The site on this archaeal peroxiredoxin posed a mixed chemical problem. Aromatic and aliphatic side chains lay exposed across its loops and a neighboring helix, interspersed with acidic and basic groups. A binder had to cover the greasy surface without stranding a charge or crowding the loops. Every structure and binding effect described here was predicted by computer rather than measured.

Target sequence: MLNVGDKAPDFTLMAYDRSMVTLSEHTGNRIILAFYPAAFTGVCTTEICTFSDSLTKLSESDTIIFGISADNVFANKIFAEQNNIKFPLLCDVERTAIKAYGVDIENFGAPGYVASQRSIFVIEEDGSIGYVWIAENPGIEPKYSEVFDYIKS

Starting sequence of the 70-residue minibinder: QRPSSYELFRAFEAAILRGDEAAFDFVREQAREDERNFFALYLREVLGDDGGEFFSEEQLEFMREQLARL

Folding the sequences together gives this model.
């Protein structure tokens, strides 16, 4: 289990536009990792759209955001385009980051399907974890105001 | 009771990966129009781009066959 103060586990994942994102290459910025169980669910749509609508506030604090799920590039691309999402959605098909962050849940909507529990991690400029929120179940929305208040501090 | 949109997408995804026509038929029968439109969009995206990097020729052929039925 990751705690505030721990070094954020590194990863390299393909975004839906086929670009590769390595977390450690973005050190020096505050980073929001928004893990979501699956594209095309109502709560996932609300979460990702809420962060996309807030990009101006995030840019003012030099904060960047990556969405992460086990969806492939095709599903995440359509999800992003249909919702006009303006930040990368990372396709953790192998569940490498999902497992490293300890947010994997099994049998999500199908036997044997491993998805990410909804969770928010804020990674500080030095690469350490500064904020952790993990949903008790996939239907619970993030505490958006708490995350944004944290970023402002 | 109708499966949720997410459960239908998981079933759709499993059906196309396995080439399971009966499972695909079930998904098509249960889906709303907006969900079927999404499935068609998904298949067109895979078939119209570099889907061969991610799917076998057998899977792609199955997708072509099922897209015609959506």
């Amino acid at each position: 289990m990751l705690n505030v103060g721990d070094k954020a586990p590194d990863f390299t994942l393909m975004a839906y536009d086929r670009s590769m994102v390595t977390l450690s290459e973005h050190t020096g910025n505050r980073i929001i990792l928004a893990f979501y169980p699956a594209a095309f669910t109502g709560v996932c749509t609300t979460e990702i759209c809420t962060f996309s609508d807030s990009l101006t506030k995030l840019s003012e604090s030099d904060t960047i955001i990556f969405g992460i799920s086990a969806d492939n590039v095709f599903a995440n691309k359509i999800f992003a385009e249909q919702n006009n999402i303006k930040f990368p959605l990372l396709c953790d098909v192998e569940r490498t980051a999902i497992k490293a962050y300890g947010v994997d849940i099994e049998n999500f909507g199908a036997p044997g399907y491993v998805a990410s529990q909804r969770s928010i991690f804020v990674i500080e400029e030095d690469g350490s974890i500064g904020y952790v929120w993990i949903a008790e179940n996939p239907g619970i929305e993030p505490k958006y105001s708490e995350v944004f208040d944290y970023i402002k501090s | 009771q109708r499966p949720s949109s997410y459960e239908l997408f998981r079933a759709f995804e499993a059906a196309i990966l396995r080439g399971d026509e009966a499972a695909f038929d079930f998904v098509r029968e249960q889906a709303r129009e907006d969900e079927r439109n999404f499935f068609a969009l998904y298949l067109r995206e895979v078939l119209g781009d570099d889907g061969g990097e991610f799917f076998s020729e057998e899977q792609l052929e199955f997708m072509r066959e099922q897209l015609a039925r959506l």

Helix 1 of the binder lay against the target loop bearing Phe108 and Tyr113, while helix 3 covered target Phe74 and Ile78. Both chains had an arginine at position 18. Each candidate was compared with the parent sequence, the best design up to that point.

## Candidate 1: R10S/D49E

Binder Arg10 formed a salt bridge with target Asp71, packed on Ala110 and Tyr113, and hydrogen-bonded to the latter; binder Asp49 only grazed target Arg18. Computed scoring placed R10S/D49E above the parent sequence, and both edits were carried forward. Ser10 packed on target Phe108 and Tyr113, Glu49 made no lasting contact, and binder Ser5 and Glu7 reached target Phe40 and Phe108, respectively. A smaller residue may have let helix 1 settle closer, although neither edit was tested alone.

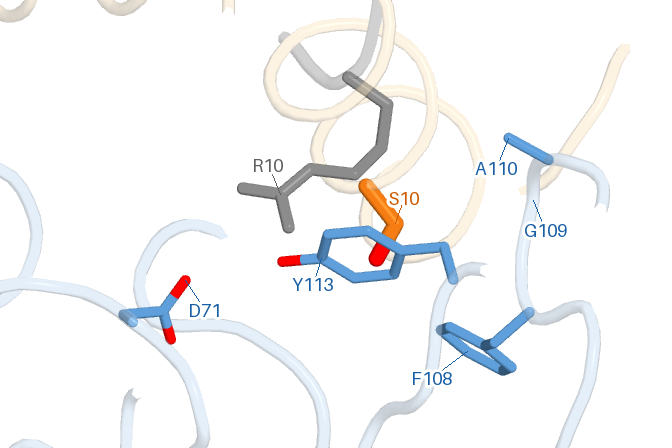
R10S near target Asp71, Phe108 and Tyr113, with the old side chain gray, the new one orange and target residues blue. The close-ups each come from a single predicted structure, whose polar contacts are dashed; some don't hold up in repeat predictions, and the text doesn't count them.

## Candidate 2: Y42P/E45M/D50L

Binder Tyr42 hydrogen-bonded to target Asn72 and lay on Phe74 and Ala75, while Glu45 and Asp50 paired with target Lys77 and Arg18. The model suggested that Y42P/E45M/D50L severely hindered recognition. No reliable pose emerged. Proline could have disrupted helix 3, but the polar contacts of all three side chains were removed together.

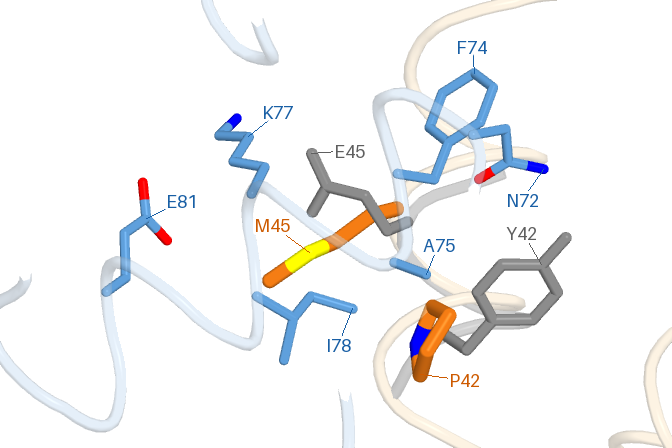
E45M and Y42P overlaid on the parent pose, near target Asn72, Phe74 and Lys77.

## Candidate 3: E13Q

Binder Glu13 packed on and hydrogen-bonded to target Tyr113, close to the like charge of Asp71. With E13Q applied, binding was predicted to strengthen, and the edit was kept. Gln13 retained the packing without the hydrogen bond, and binder Tyr6 traded target Pro138 for Ala38. A neutral amide of similar size probably relieved repulsion from Asp71.

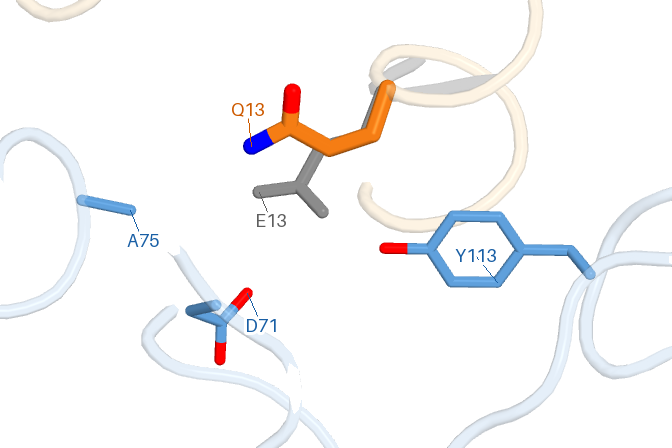
E13Q beside target Asp71 and Tyr113.

## Candidate 4: S10W/E35L/F38M

Binder Ser10 touched target Phe108 and Tyr113, Glu35 touched Phe40, and Phe38 spanned Phe40, Thr41 and Ile78. For S10W/E35L/F38M, the predicted verdict was strongly unfavorable. Trp10 lay on target Gly109 and Tyr113, Leu35 lost steady contact, and Met38 touched Phe40 and Gln82. Binder Glu7, Gln13 and Arg18 also lost contacts, suggesting that the bulky indole displaced helix 1, though losing the ring at 38 may have mattered too.

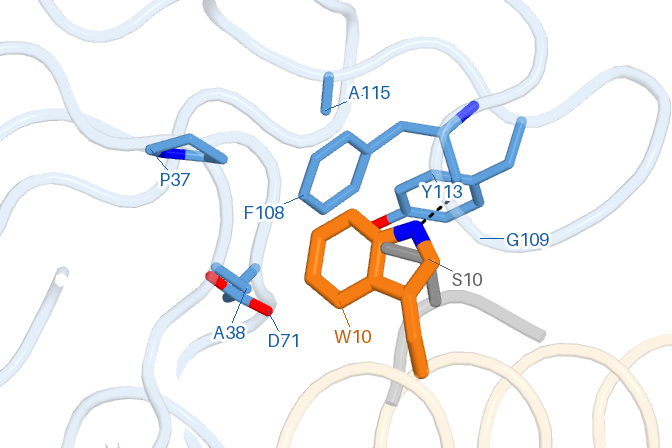
S10W near target Phe108, Gly109 and Tyr113.

## Candidate 5: E7D/L41F/F54L

Binder Glu7 rested on target Phe108 and Gly109, Leu41 on Ile78, and Phe54 on Arg18, Val73 and Phe74. The E7D/L41F/F54L variant was modelled as a far worse binder than the parent sequence. It found no dependable placement, so contacts could not explain the result.

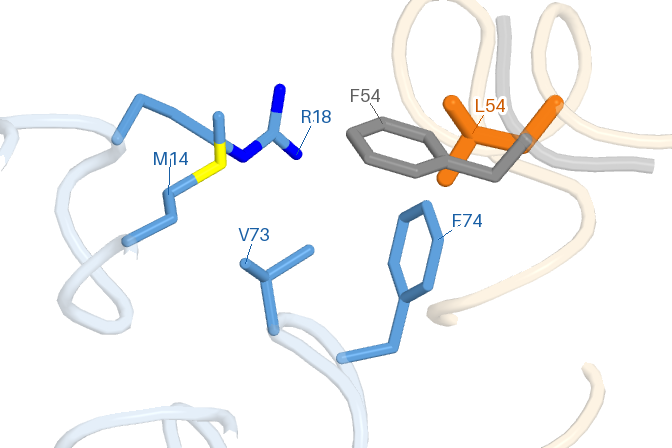
F54L overlaid on the parent pose, near target Arg18, Val73 and Phe74.

## Candidate 6: A11S/F38N

Binder Ala11 brushed target Gly109 and Ala110, while Phe38 covered Phe40, Thr41 and Ile78. Computed scoring put A11S/F38N below the parent sequence. Ser11 gained a hydrogen bond to the target Gly109 backbone, but Asn38 held only Phe40, which binder Glu35 no longer touched. A small polar amide was probably a poor cover for this greasy patch.

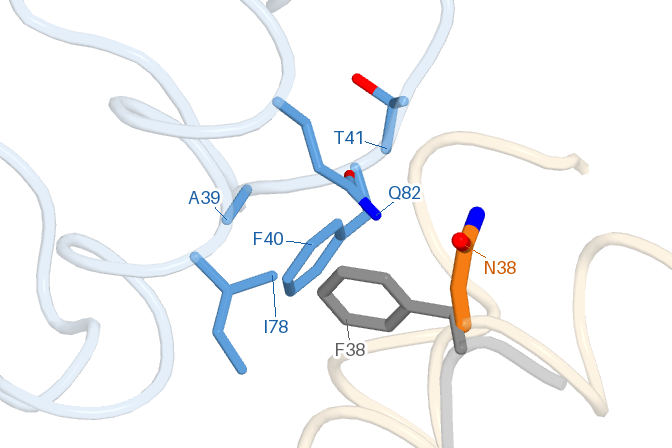
F38N near target Phe40, Thr41 and Ile78.

## Candidate 7: E53Y

Binder Glu53 made only glancing contact with target Arg18. The model suggested that E53Y left recognition essentially unaffected, and the parent sequence stayed. Tyr53 found no steady partner, so the position seemed too peripheral for a ring to help.

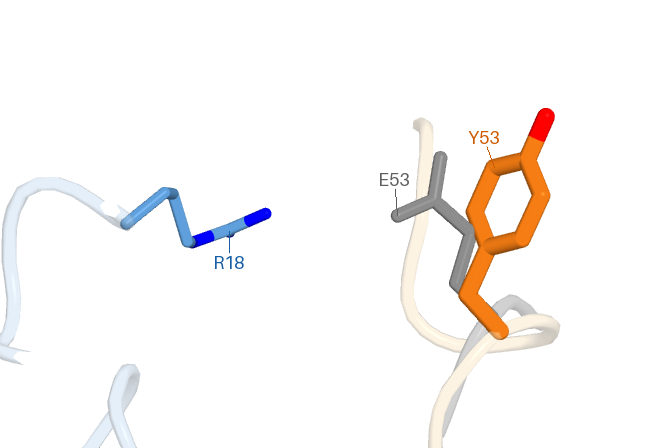
E53Y beside target Arg18.

## Candidate 8: A11L/Q13M/F55N

Binder Ala11 skimmed target Gly109 and Ala110, Gln13 packed on Tyr113, and Phe55, in a loop, packed on Phe74. With A11L/Q13M/F55N applied, binding was expected to weaken sharply. The model could not place the binder with confidence. Crowding at 11 and lost aromatic packing at 55 were both plausible causes.

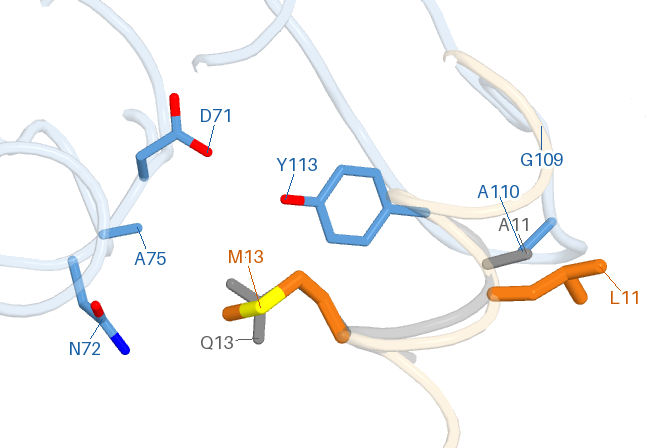
Q13M and A11L near target Asp71, Gly109, Ala110 and Tyr113.

## Candidate 9: F54I

Binder Phe54 lay across target Arg18, Val73 and Phe74. The predicted verdict on F54I was unfavorable. Ile54 reached only Phe74, and binder Phe55 lost its contact there, although Glu53 gained a salt bridge to target Arg18. With the neighboring residues unchanged, the branched side chain apparently covered this surface less well than the flat ring.

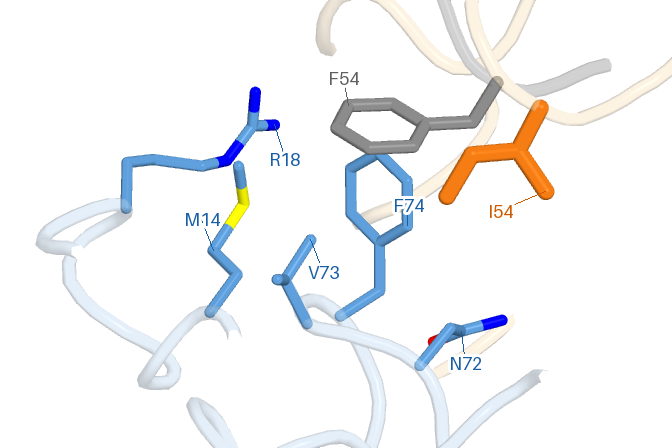
F54I near target Arg18, Val73 and Phe74.

## Candidate 10: R18I/G51L

Binder Arg18 hydrogen-bonded to the backbone of target Pro111, and Gly51 lay just within reach of Phe74. The R18I/G51L variant was predicted to bind far worse than the parent sequence. No trustworthy pose resulted. Leucine may not have fitted the space left by glycine, but the edits were not separated.

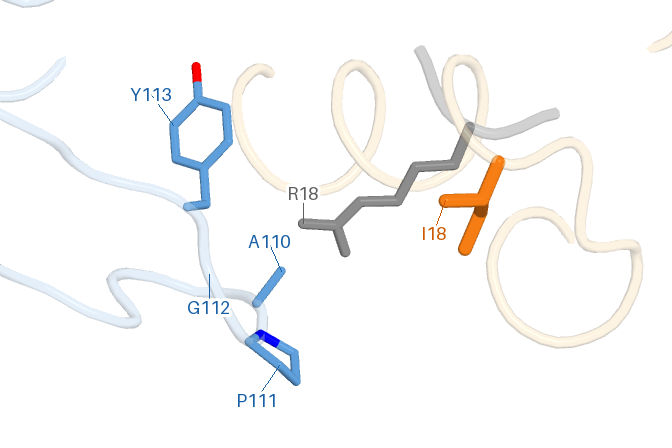
R18I overlaid on the parent pose, near target Pro111 and Tyr113.

## Candidate 11: R18L/E35L/F38L

Binder Arg18 bonded to target Pro111, Glu35 touched Phe40, and Phe38 also reached Thr41 and Ile78 from Phe40. Computed scoring placed R18L/E35L/F38L far below the parent sequence. Leu18 and Leu35 had no stable contacts, Leu38 kept only target Phe40, and the start of helix 1 lost packing. Like methionine and asparagine, leucine at 38 missed target Ile78, suggesting that the ring's reach mattered.

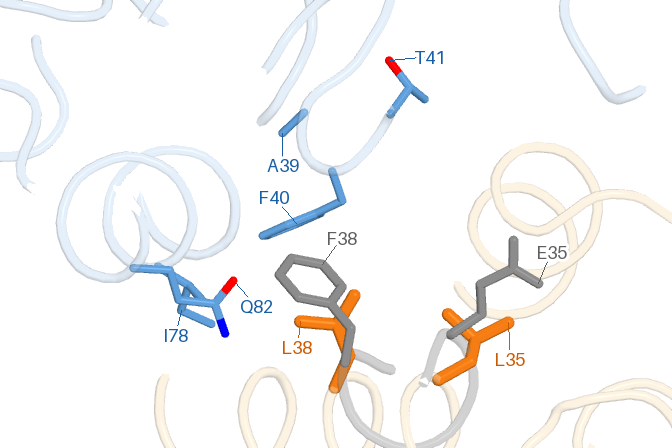
F38L and E35L near target Phe40, Thr41 and Ile78.

## Candidate 12: A14G/R18Q

Binder Ala14 lightly touched target Ala110 and Tyr113, while binder Arg18 bonded to Pro111. The model suggested that A14G/R18Q greatly hindered recognition. Gly14 still grazed Tyr113, and Gln18 had no regular partner. These modest changes hardly explained so large a drop; glycine may have destabilized helix 1.

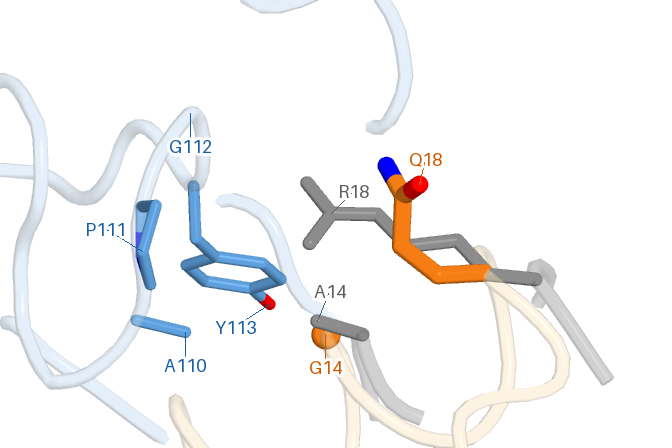
R18Q and A14G near target Ala110, Pro111 and Tyr113.

## Candidate 13: F9V/A14V

Binder Phe9 packed on target Phe40 and Ala75, and Ala14 sat at the edge of Ala110 and Tyr113. With F9V/A14V applied, binding was predicted to weaken. Val9 kept only Phe40, and Val14 pressed on Ala110 and Tyr113, while binder Gln13 lost Tyr113. The extra bulk at 14 may have displaced its neighbor, though its effect was not isolated.

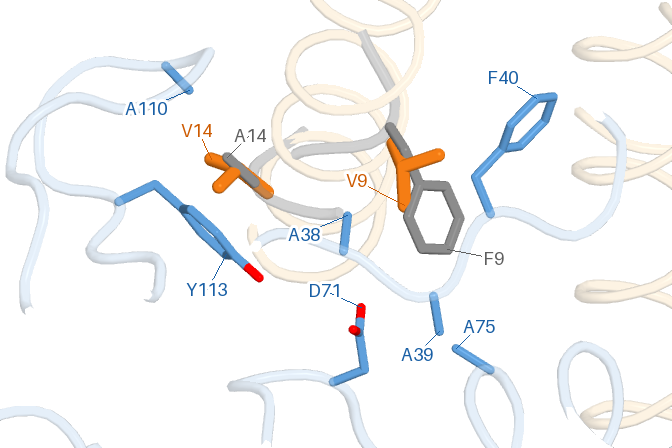
F9V and A14V near target Phe40, Ala75, Ala110 and Tyr113.

## Candidate 14: Y6D/S10G/F39Y

Binder Tyr6 packed on target Ala38 and Phe108, Ser10 touched Phe108 and Tyr113, and Phe39 brushed Phe40. For Y6D/S10G/F39Y, the computed verdict was neutral, and nothing was adopted. Asp6 kept the old packing and added target Pro37, a hydrogen bond to Thr41 and a salt bridge to Arg118. Gly10 made only faint contact and Tyr39 none that lasted, so gains and losses may have cancelled.

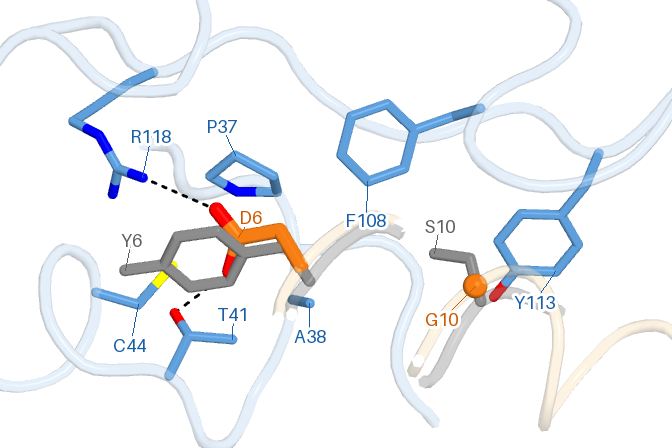
Y6D and S10G near target Thr41, Phe108, Tyr113 and Arg118.

## Candidate 15: Y6E/F9V/L41K

Binder Tyr6 lay on target Ala38 and Phe108, Phe9 on Phe40 and Ala75, and Leu41 on Ile78. The Y6E/F9V/L41K variant was modelled as a better binder and became the parent sequence. Glu6 packed on target Pro37, Ala38 and Phe108 and formed a salt bridge with Arg118. Val9 touched Ala38 and Phe40, while Lys41 kept Ile78, presumably through its aliphatic stem. The new charge pair offered a likely explanation, but credit belonged to the set. The recurrence of F9V also pointed toward A14V as the earlier liability.

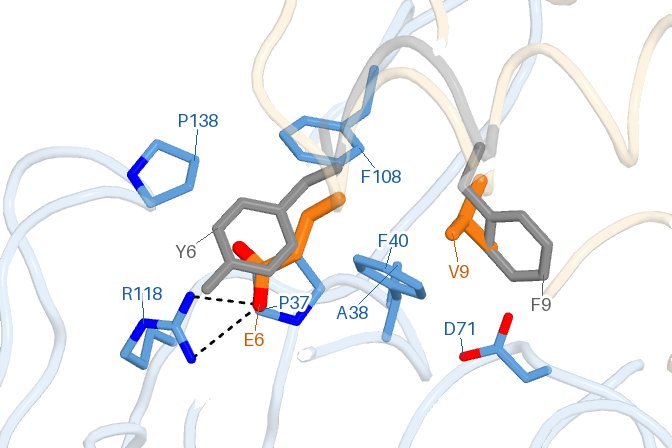
Y6E and F9V near target Pro37, Ala38, Phe40 and Arg118.

## Candidate 16: Y42H/F55Y

Binder Tyr42 hydrogen-bonded to target Asn72 and packed on it, Phe74 and Ala75; binder Phe55 touched Phe74. Computed scoring put Y42H/F55Y far below the parent sequence. His42 kept Phe74 and Ala75 but lost Asn72, while Tyr55 bonded to Asn72 in place of packing on Phe74. The relocated hydrogen bond apparently could not replace the original aromatic arrangement.

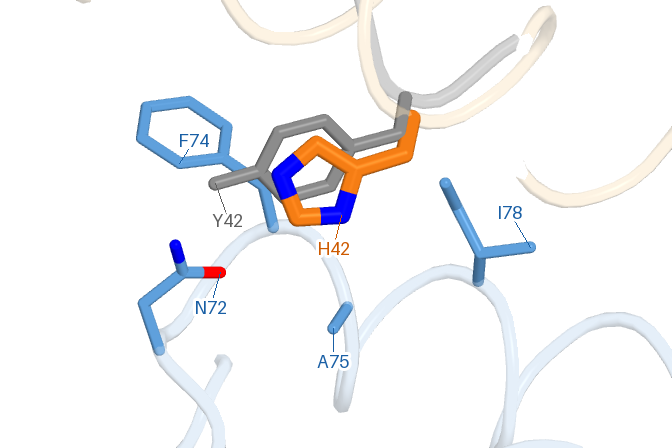
Y42H near target Asn72, Phe74 and Ala75.

## Candidate 17: R18E

Binder Arg18 still hydrogen-bonded to the target Pro111 backbone. The model suggested that R18E had little effect on recognition, and it was not retained. Glu18 made no steady contact, and binder Val9 and Glu35 lost target Phe40. The hydrogen bond thus seemed dispensable, and its loss alone was unlikely to explain the earlier declines involving this position.

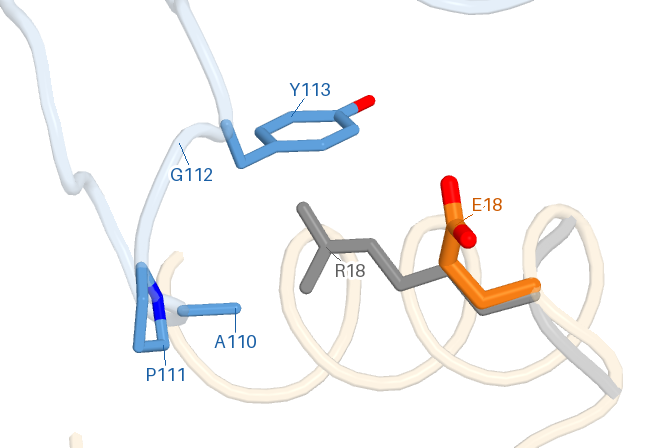
R18E near target Pro111 and Gly112.

## Candidate 18: D34H/D50N/F54P

Binder Asp34 skirted target Phe40 and Gly42, Asp50 paired with target Arg18, and Phe54 covered that arginine, Val73 and Phe74. With D34H/D50N/F54P applied, binding was expected to persist about unchanged, and the parent sequence stayed. His34 packed on target Thr41 and Gly42, hydrogen-bonding to Thr41. Asn50 disengaged, Pro54 only grazed Phe74, and binder Glu45 lost its salt bridge to target Lys77. New contacts, including binder Glu35 on Thr41 and Glu49 on Phe74, may have compensated, so Phe54 did not appear indispensable.

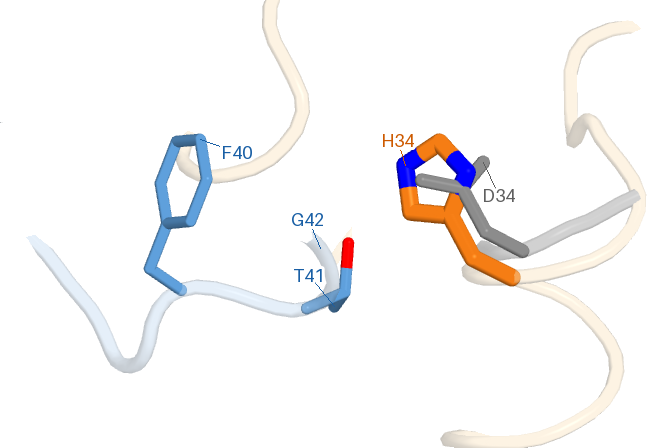
D34H near target Phe40, Thr41 and Gly42.

## Candidate 19: E6D/V9F/E45K

Binder Glu6 paired with target Arg118 and touched Pro37, Ala38 and Phe108; Val9 touched Ala38 and Phe40. Binder Glu45 paired with target Lys77 and packed on Ile78, near Glu81. The predicted verdict on E6D/V9F/E45K was strongly unfavorable. Asp6 kept its salt bridge but lost Pro37, and Phe9 traded Ala38 for Ala75. Lys45 paired with Glu81 but sat near Lys77, and binder Lys41 lost Ile78. Since Asp6 and Phe9 had been tolerated together in candidate 14, the charge reversal was the leading suspect.

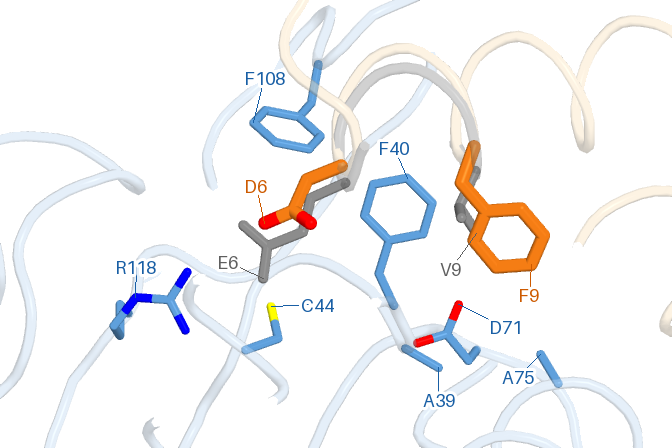
E6D and V9F near target Phe40, Ala75, Phe108 and Arg118.

## What the predictions favored

Candidate 15 was the best overall, carrying Y6E/F9V/R10S/E13Q/L41K/D49E. It was predicted to bind far better than the start, with a confidently modelled interface.

Final sequence: QRPSSEELVSAFQAAILRGDEAAFDFVREQAREDERNFFAKYLREVLGEDGGEFFSEEQLEFMREQLARL

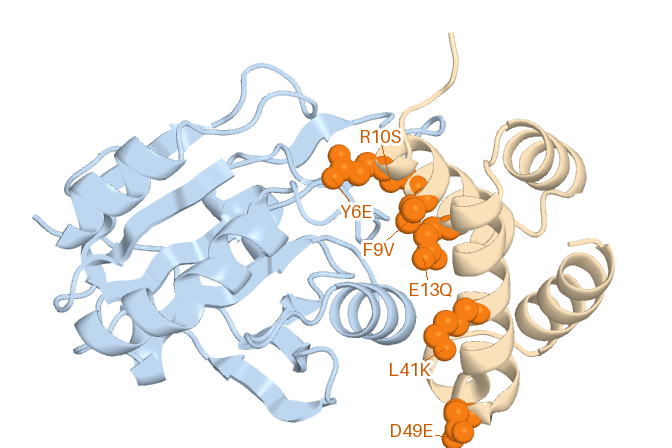
The final complex, with the target pale blue, the binder pale orange and side chains that differ from the start as orange spheres.

On binder helix 1, the predictions favored glutamate at 6 to meet target Arg118, a small residue at 10 against Phe108 and Tyr113, and neutral glutamine at 13 near Asp71. Alanine remained preferred at 11 and 14, while position 18 tolerated a charge reversal.

The other half of the interface favored binder aromatics: Phe38 spanning target Phe40 and Ile78, Tyr42 bonding to Asn72 over Phe74, and Phe54 and Phe55 covering Phe74, though the ring at 54 could be spared in one combination. Lysine at 41 against target Ile78 and glutamate at 45 facing Lys77 suited the edge.

The predictions argued against an acid at 13 and against isoleucine at 54. Less firmly, because these edits came in groups, they disfavored bulk at 10, 11 or 14, nonaromatic residues at 38, replacing Tyr42 or Phe55, and a positive charge at 45.